# A helical minibinder and its interface with a tetratricopeptide repeat protein

Our starting design was an 83-residue minibinder with three helices, modelled against a mostly helical surface of a tetratricopeptide repeat-containing protein from Actinomycetes. Every structure and binding outcome here was a prediction, with no affinity measurement behind it.

The target sequence: MTQPYESDLHSDYLRADLFFSMGQPVEAARVLEPLVAAEPGNEAALELLARSYFGSAQLQRAEDALRRLVELAPANGWARRALARTLERQSRGEEAVPHHRMADALGAE

The starting binder: QDIDIDKMTEAERLRLLRELLQKRLEQAQGNEEASAEIRLELRFAEQALEVVAANEAGKPYTEREERRLEKMRERLQYLVEQL

In silico complex, binder last:
């Protein structure tokens, strides 16, 4: 029996993850935006969205997503390092220093 | 369900993925954004079949190819579970 087309949040995450891994960060971000809106506490989806924005040079959107991720998951050292690097790419290196220090303190490699 | 993708070759997995994605493309008729995304997934499956054919002829997978195949396997597992 053929089912009508359905989109669910897990399927959306898997599609975005595939798009990102295949070098399509713009498409990954488009899939993730409604997912993150529907599940604001989904750390994995928010991190993938941040990676997608960063990988497509959407730096203001990457910064916004990374600040949300840091609030959601304060011990995520990758997010702190990525936020610092995102600020540096926006020529805001002085603002990046505390985030680099926090990433170091969290053991981010 | 009775489908166990762990017992399939990589080529068999990708052909099944393509078949299931084609059915989803039909279900998405009239939804141009969903159709475009499914067509992109189908192109990835076709590219991956070429990679697998080269591997069956003796070329080792690169690390990138292995990661991509694993993501496609996860996608396939999800679609099979919905049957």
């Amino acid at each position: 029996m053929t089912q009508p087309y359905e989109s669910d949040l897990h399927s959306d995450y898997l599609r975005a993850d595939l798009f990102f891994s295949m070098g399509q960060p713009v498409e990954a971000a488009r899939v993730l935006e409604p997912l993150v809106a529907a599940e604001p506490g989904n750390e994995a989806a928010l991190e993938l969205l941040a990676r997608s924005y960063f990988g497509s040079a959407q730096l203001q959107r990457a910064e916004d997503a990374l600040r949300r991720l840091v609030e959601l998951a304060p011990a995520n050292g990758w997010a702190r390092r990525a936020l610092a690097r995102t600020l540096e790419r926006q020529s805001r290196g002085e603002e990046a220093v505390p985030h680099h220090r926090m990433a170091d303190a969290l053991g981010a490699e | 369900q009775d489908i166990d993708i762990d017992k399939m070759t990589e080529a068999e997995r990708l052909r099944l993925l393509r078949e299931l994605l084609q059915k989803r493309l039909e279900q998405a008729q009239g939804n141009e954004e969903a159709s475009a995304e499914i067509r992109l997934e189908l192109r990835f499956a076709e590219q991956a079949l070429e990679v697998v054919a080269a591997n069956e002829a003796g070329k080792p997978y690169t690390e990138r190819e292995e990661r991509r195949l694993e993501k496609m396997r996860e996608r396939l597992q999800y679609l099979v579970e919905q049957l």

Binder helices 2 and 3 made most of the interface. On helix 2, F44 lay among the target's L18, F19, M22 and Q24, while E37, L40 and E41 gathered around target F19, and E37 formed a salt bridge with target R15. Along helix 3, R68 and M72 met target M22, K71 paired with target D17, R75 lay beside target R15, and Y78 reached target D8, H10, S11 and L14. The binder's A28, A34 and I38 surrounded Y5, in a loop near the target's N terminus.

We compare each variant with the running best, which at first was this design.

## Y61A

The Y61A variant underperformed the starting design in silico by a wide margin. Binder Y61 sat in a loop and had no lasting contact with the target, yet with alanine there the binder could not be placed reliably. The contacts did not explain this, though the tyrosine may have supported the binder's own fold between helices 2 and 3.

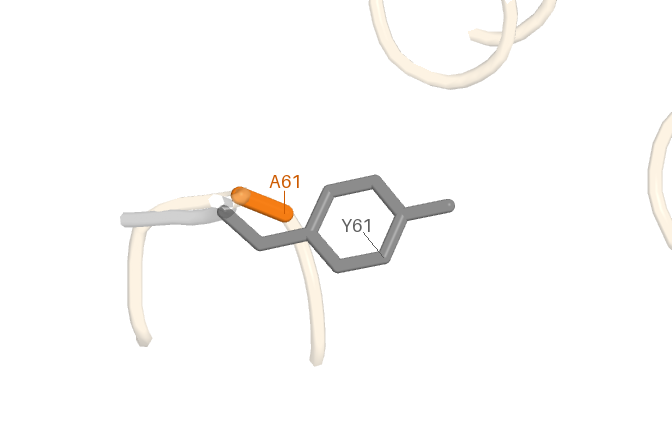
Y61A is shown with the old side chain in gray and the new one in orange; target residues, blue in the close-ups, are too distant to appear here. Only one of the repeated predictions is pictured each time, with dashes for its possible hydrogen bonds; the description keeps to bonds found in a majority of the models.

## F44S

With F44S, predicted binding was greatly reduced. The phenylalanine on helix 2 had rested against target L18, F19, M22 and Q24, a largely hydrophobic patch, and the serine variant had no dependable binding geometry. A small polar side chain probably could not cover the surface that the ring had buried.

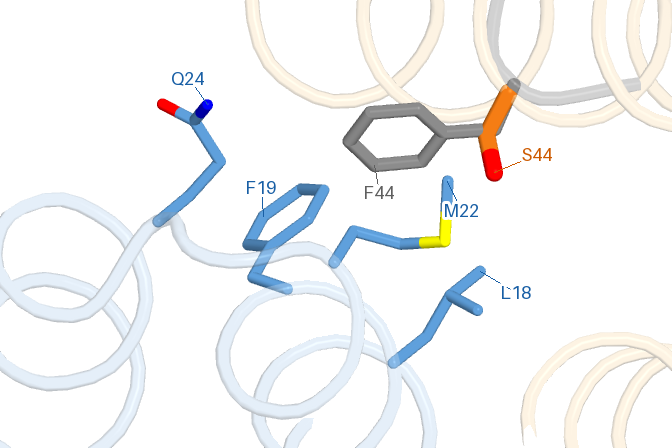
F44S is overlaid on the earlier design's pose, with target L18, F19, M22 and Q24.

## Y78R

Y78R, on helix 3, also reduced predicted binding sharply. Tyrosine had made a hydrogen bond to target D8 while lying against H10, S11 and L14. Arginine could in principle pair with an aspartate, but no well-defined complex emerged. Its flexible, charged side chain was presumably a poor substitute for a flat ring with a hydroxyl at its tip.

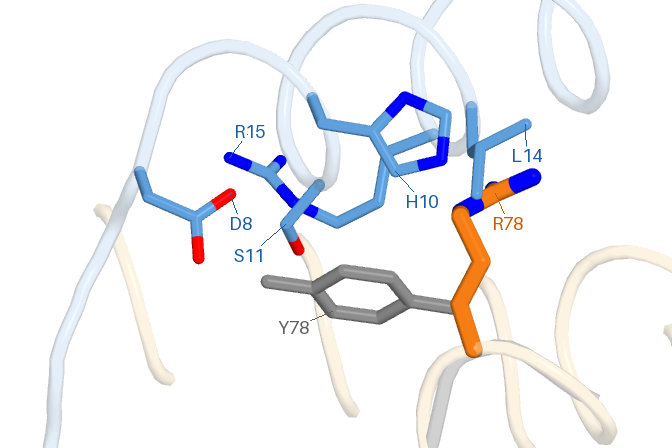
Y78R is laid onto the earlier design's pose, beside target D8, H10, S11, L14 and R15.

## Y78L

Putting leucine at the same position, Y78L, gave a variant that heavily underperformed in silico, and its placement on the target was uncertain. Leucine kept hydrophobic character, but had neither the ring's reach nor a hydroxyl for target D8. Together with the arginine result, this suggested that the site favored tyrosine's combination of shape and hydrogen bonding.

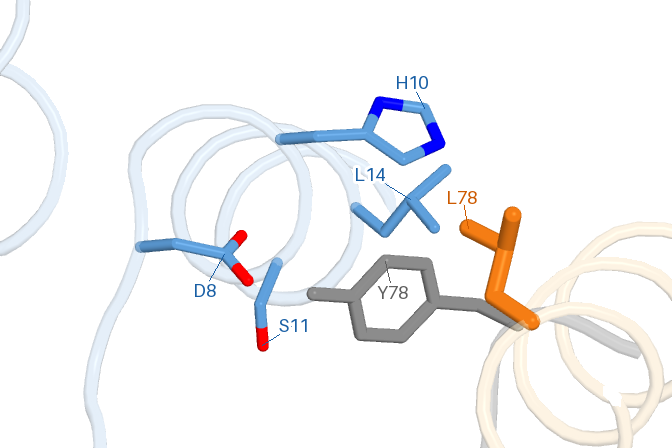
Y78L is superimposed on the earlier design's pose, with target D8, H10, S11 and L14.

## F44V

Back on helix 2, F44V reduced predicted binding, although less severely than serine had. Once again the binder had no reliable position on the target. Valine's nonpolar character may have suited target L18, F19 and M22 better than serine's hydroxyl, but its short, branched side chain was probably too small to span them as phenylalanine did.

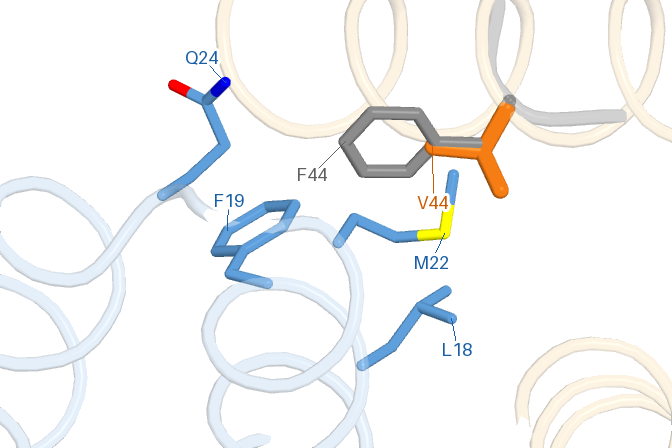
F44V is placed on the earlier design's pose, facing target L18, F19, M22 and Q24.

## A28L

The helix 1 mutation A28L underperformed the running best in silico. Alanine had sat against target Y5, which binder A34 and I38 also touched, and with leucine the complex was poorly defined. A larger hydrophobic group can bury more surface when there is room for it. Here it may instead have crowded the target's tyrosine.

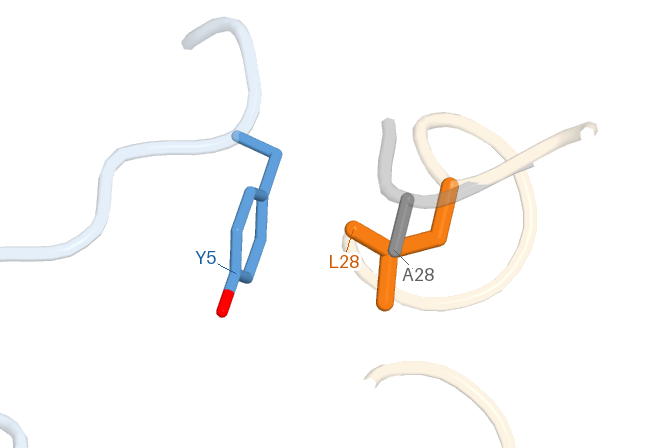
A28L is shown next to target Y5.

## R75D

Predicted binding was much reduced by R75D. The arginine on helix 3 had hydrogen-bonded to target S11 and lain against target R15, bringing positive charges close together. Reversing the charge might have seemed attractive, but the aspartate variant had no trustworthy docking arrangement. Charge was apparently only part of the matter, and aspartate may have been too short and polar to replace arginine's packing.

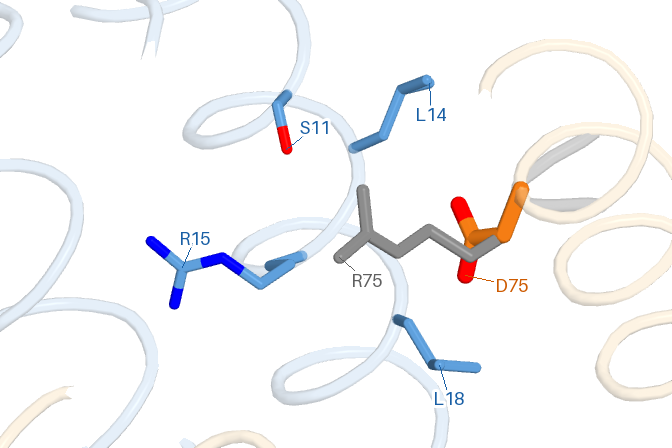
R75D is overlaid on the earlier design's pose, among target S11, L14, R15 and L18.

## Q47N

Q47N left predicted binding essentially unchanged. The glutamine on helix 2 had only grazed target M22, and the shorter asparagine made no persistent contact. Elsewhere, binder R24 and R75 gained salt bridges with target E6, while binder E41 lost its packing against target R15, and M72 against target L18. Those shifts may have offset one another, and position 47 itself seemed peripheral. The starting design remained the running best.

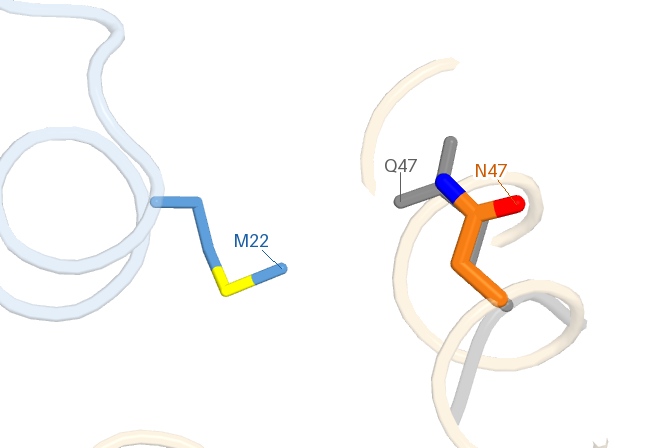
Q47N is shown near target M22.

## E41R

The charge reversal E41R strongly underperformed in silico. The glutamate on helix 2 had nestled against target R15 and F19, whereas the arginine variant could not be positioned with any certainty. A longer, positive side chain beside target R15 would plausibly bring both repulsion and crowding.

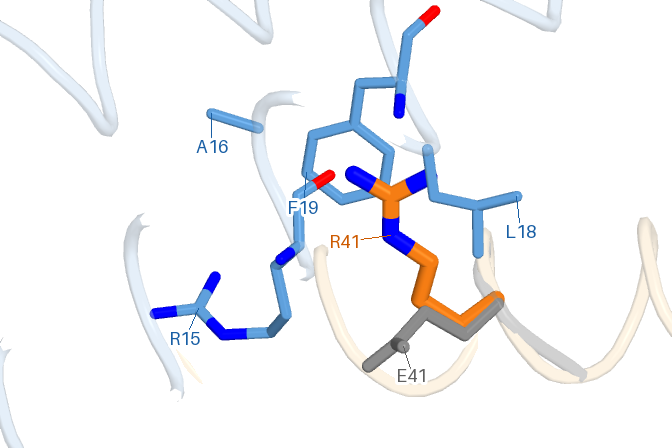
E41R is laid onto the earlier design's pose, with target R15, A16, L18 and F19.

## R75Y

R75Y greatly improved predicted binding, and this variant became the running best. Tyrosine kept the packing against target R15, gave up the hydrogen bond to target S11, and removed the close approach of positive charges. Binder E41 also gained a salt bridge with target R15.

Recall that aspartate had removed the same positive charge and fared far worse. The likely difference was that tyrosine relieved the repulsion while still offering a broad surface for the target's arginine to lie against. We carry R75Y forward from here.

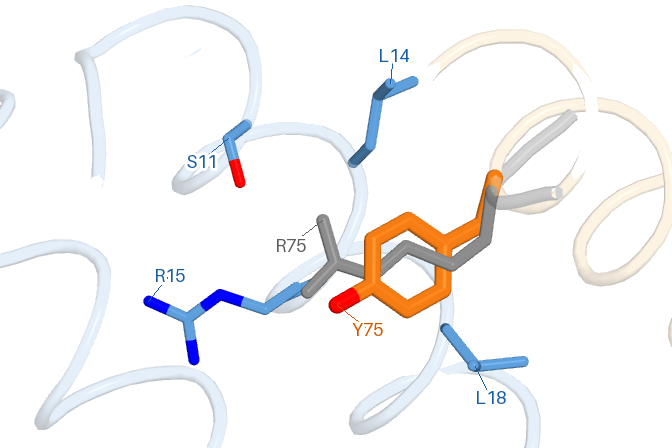
R75Y is shown with target S11, L14, R15 and L18.

## M72F

Adding M72F made no appreciable difference to predicted binding. Methionine on helix 3 had touched target L18 and M22, and phenylalanine touched the same residues. This part of the hydrophobic patch seemed to accept either a flexible chain or a ring, with no evident reward for extra bulk. The running best kept methionine.

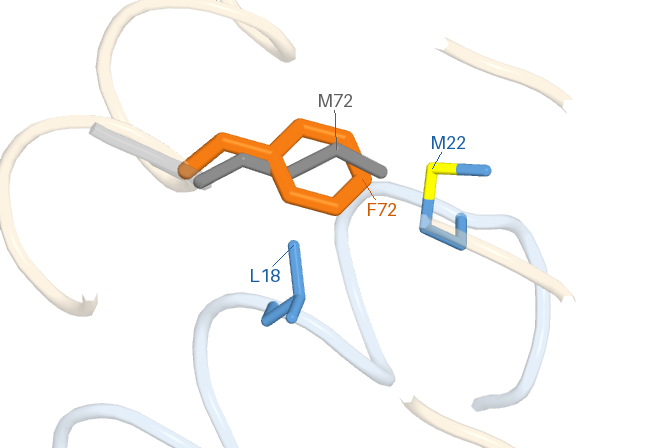
M72F is shown against target L18 and M22.

## E26S

The E26S variant came out about level with the running best in silico. Neither glutamate nor serine at this helix 1 position held a sustained contact with the target, so removing the charge probably changed little at the interface. The mutation was not retained.

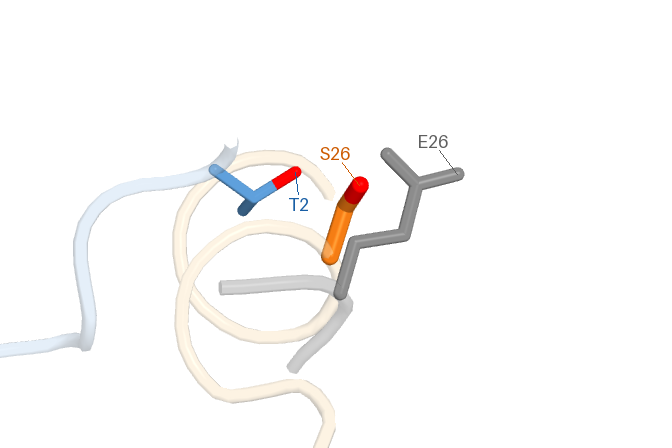
E26S is shown with target T2.

## R68S

With R68S on helix 3, predicted binding was reduced. Arginine had hydrogen-bonded to the backbone of target S21 and leaned against target M22. Serine preserved the hydrogen bond but lost the packing. Binder R64 gained its own hydrogen bond to that backbone, and K71 came against target L18, without making up the difference. The long aliphatic part of arginine therefore seemed to matter, and R68 stayed.

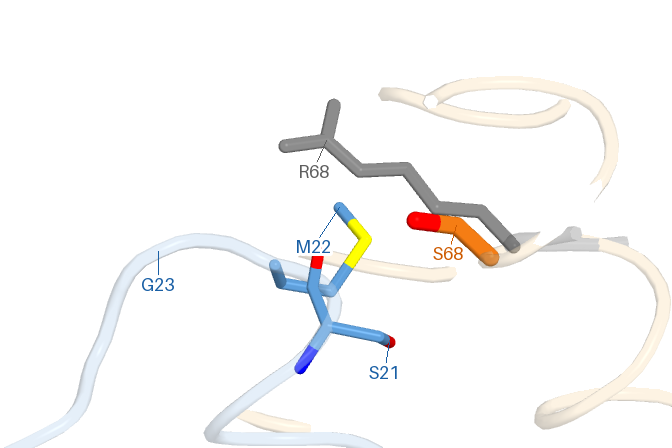
R68S is shown beside target S21, M22 and G23.

## E26L

Predicted binding was effectively the same after E26L. Like glutamate and serine before it, leucine at binder position 26 formed no stable contact with the target. Charged, small polar and hydrophobic residues had all behaved alike, as one would expect outside the interface, and glutamate was kept.

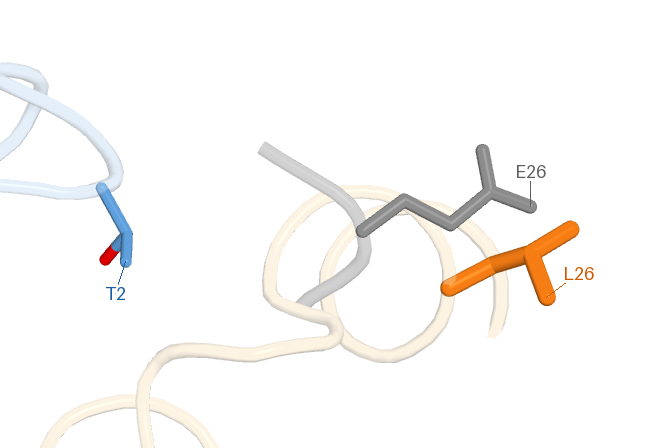
E26L is shown with target T2.

## E37D

E37D outperformed the running best in silico and took its place. In the R75Y design, this helix 2 glutamate had formed a salt bridge with target R15. Aspartate kept that bridge, added another to target R30, and rested against target F19. Binder E33 also came into contact with target R30.

Shortening the side chain by a methylene apparently placed the carboxylate where it could serve both arginines. It also lay near the negative charge of target E27, a cost that the gains seemed to outweigh. The running best now carried R75Y+E37D.

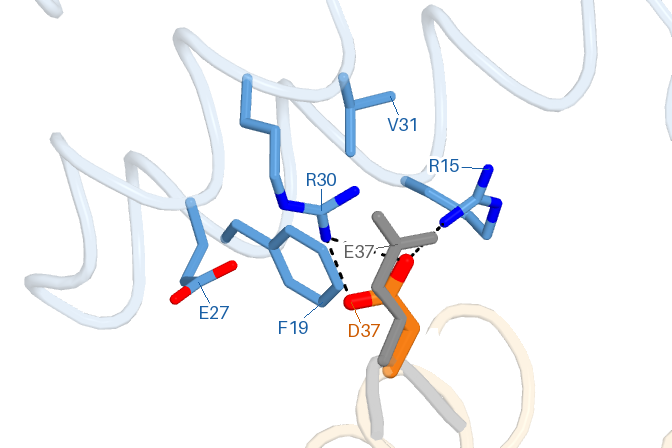
E37D is shown among target R15, F19, E27, R30 and V31.

## Y78L revisited

Made this time in the R75Y+E37D design, Y78L underperformed in silico, though less severely than before. Leucine still touched target S11 and L14, but lost the hydrogen bond to D8 and the packing against D8 and H10. Further along helix 3, binder Y75 gained contact with target L18, while M72 lost its contacts with target L18 and M22.

The retained mutations may have helped hold the binder in place, but leucine still covered less of this site than tyrosine had. Y78 was kept.

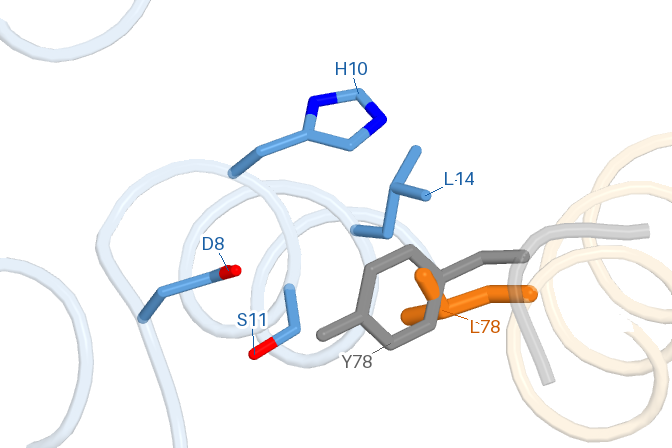
Y78L is shown with target D8, H10, S11 and L14.

## The design with R75Y+E37D

The best design overall carried R75Y+E37D. It far outperformed the starting design in silico, and its interface was predicted with confidence.

Its sequence: QDIDIDKMTEAERLRLLRELLQKRLEQAQGNEEASADIRLELRFAEQALEVVAANEAGKPYTEREERRLEKMREYLQYLVEQL

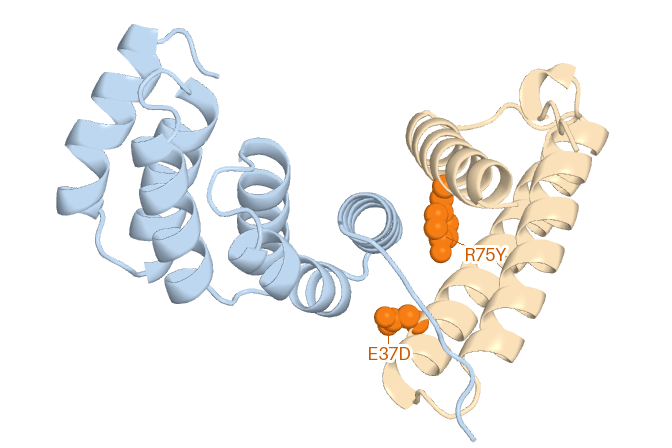
The whole final complex is shown with the target in pale blue, the binder in pale orange, and the side chains changed by R75Y+E37D as orange spheres.

## What this target wanted from a binder

The predictions favored large aromatic side chains at the main packing sites. Binder F44 covered the target's L18, F19 and M22 patch, where neither serine nor valine could stand in for it. Binder Y78 combined contact along target H10, S11 and L14 with a hydrogen bond to D8, and was preferred to both arginine and leucine. Around target M22, binder position 72 accepted methionine or phenylalanine, while position 68 did better with a long arginine than with serine.

Around target R15, the predictions favored a neutral ring with acids nearby: tyrosine at binder position 75, glutamate at 41, and aspartate at 37, which also reached target R30. The things to avoid were arginine at binder position 41 or 75, and a short acid at 75, where side-chain size appeared to count along with charge.

Finally, binder position 28 did better with alanine than leucine beside target Y5. Positions 26 and 47 tolerated the mutations tried, but distance from the target was no guarantee of tolerance, since the predictions strongly favored the binder's loop tyrosine, Y61, over alanine.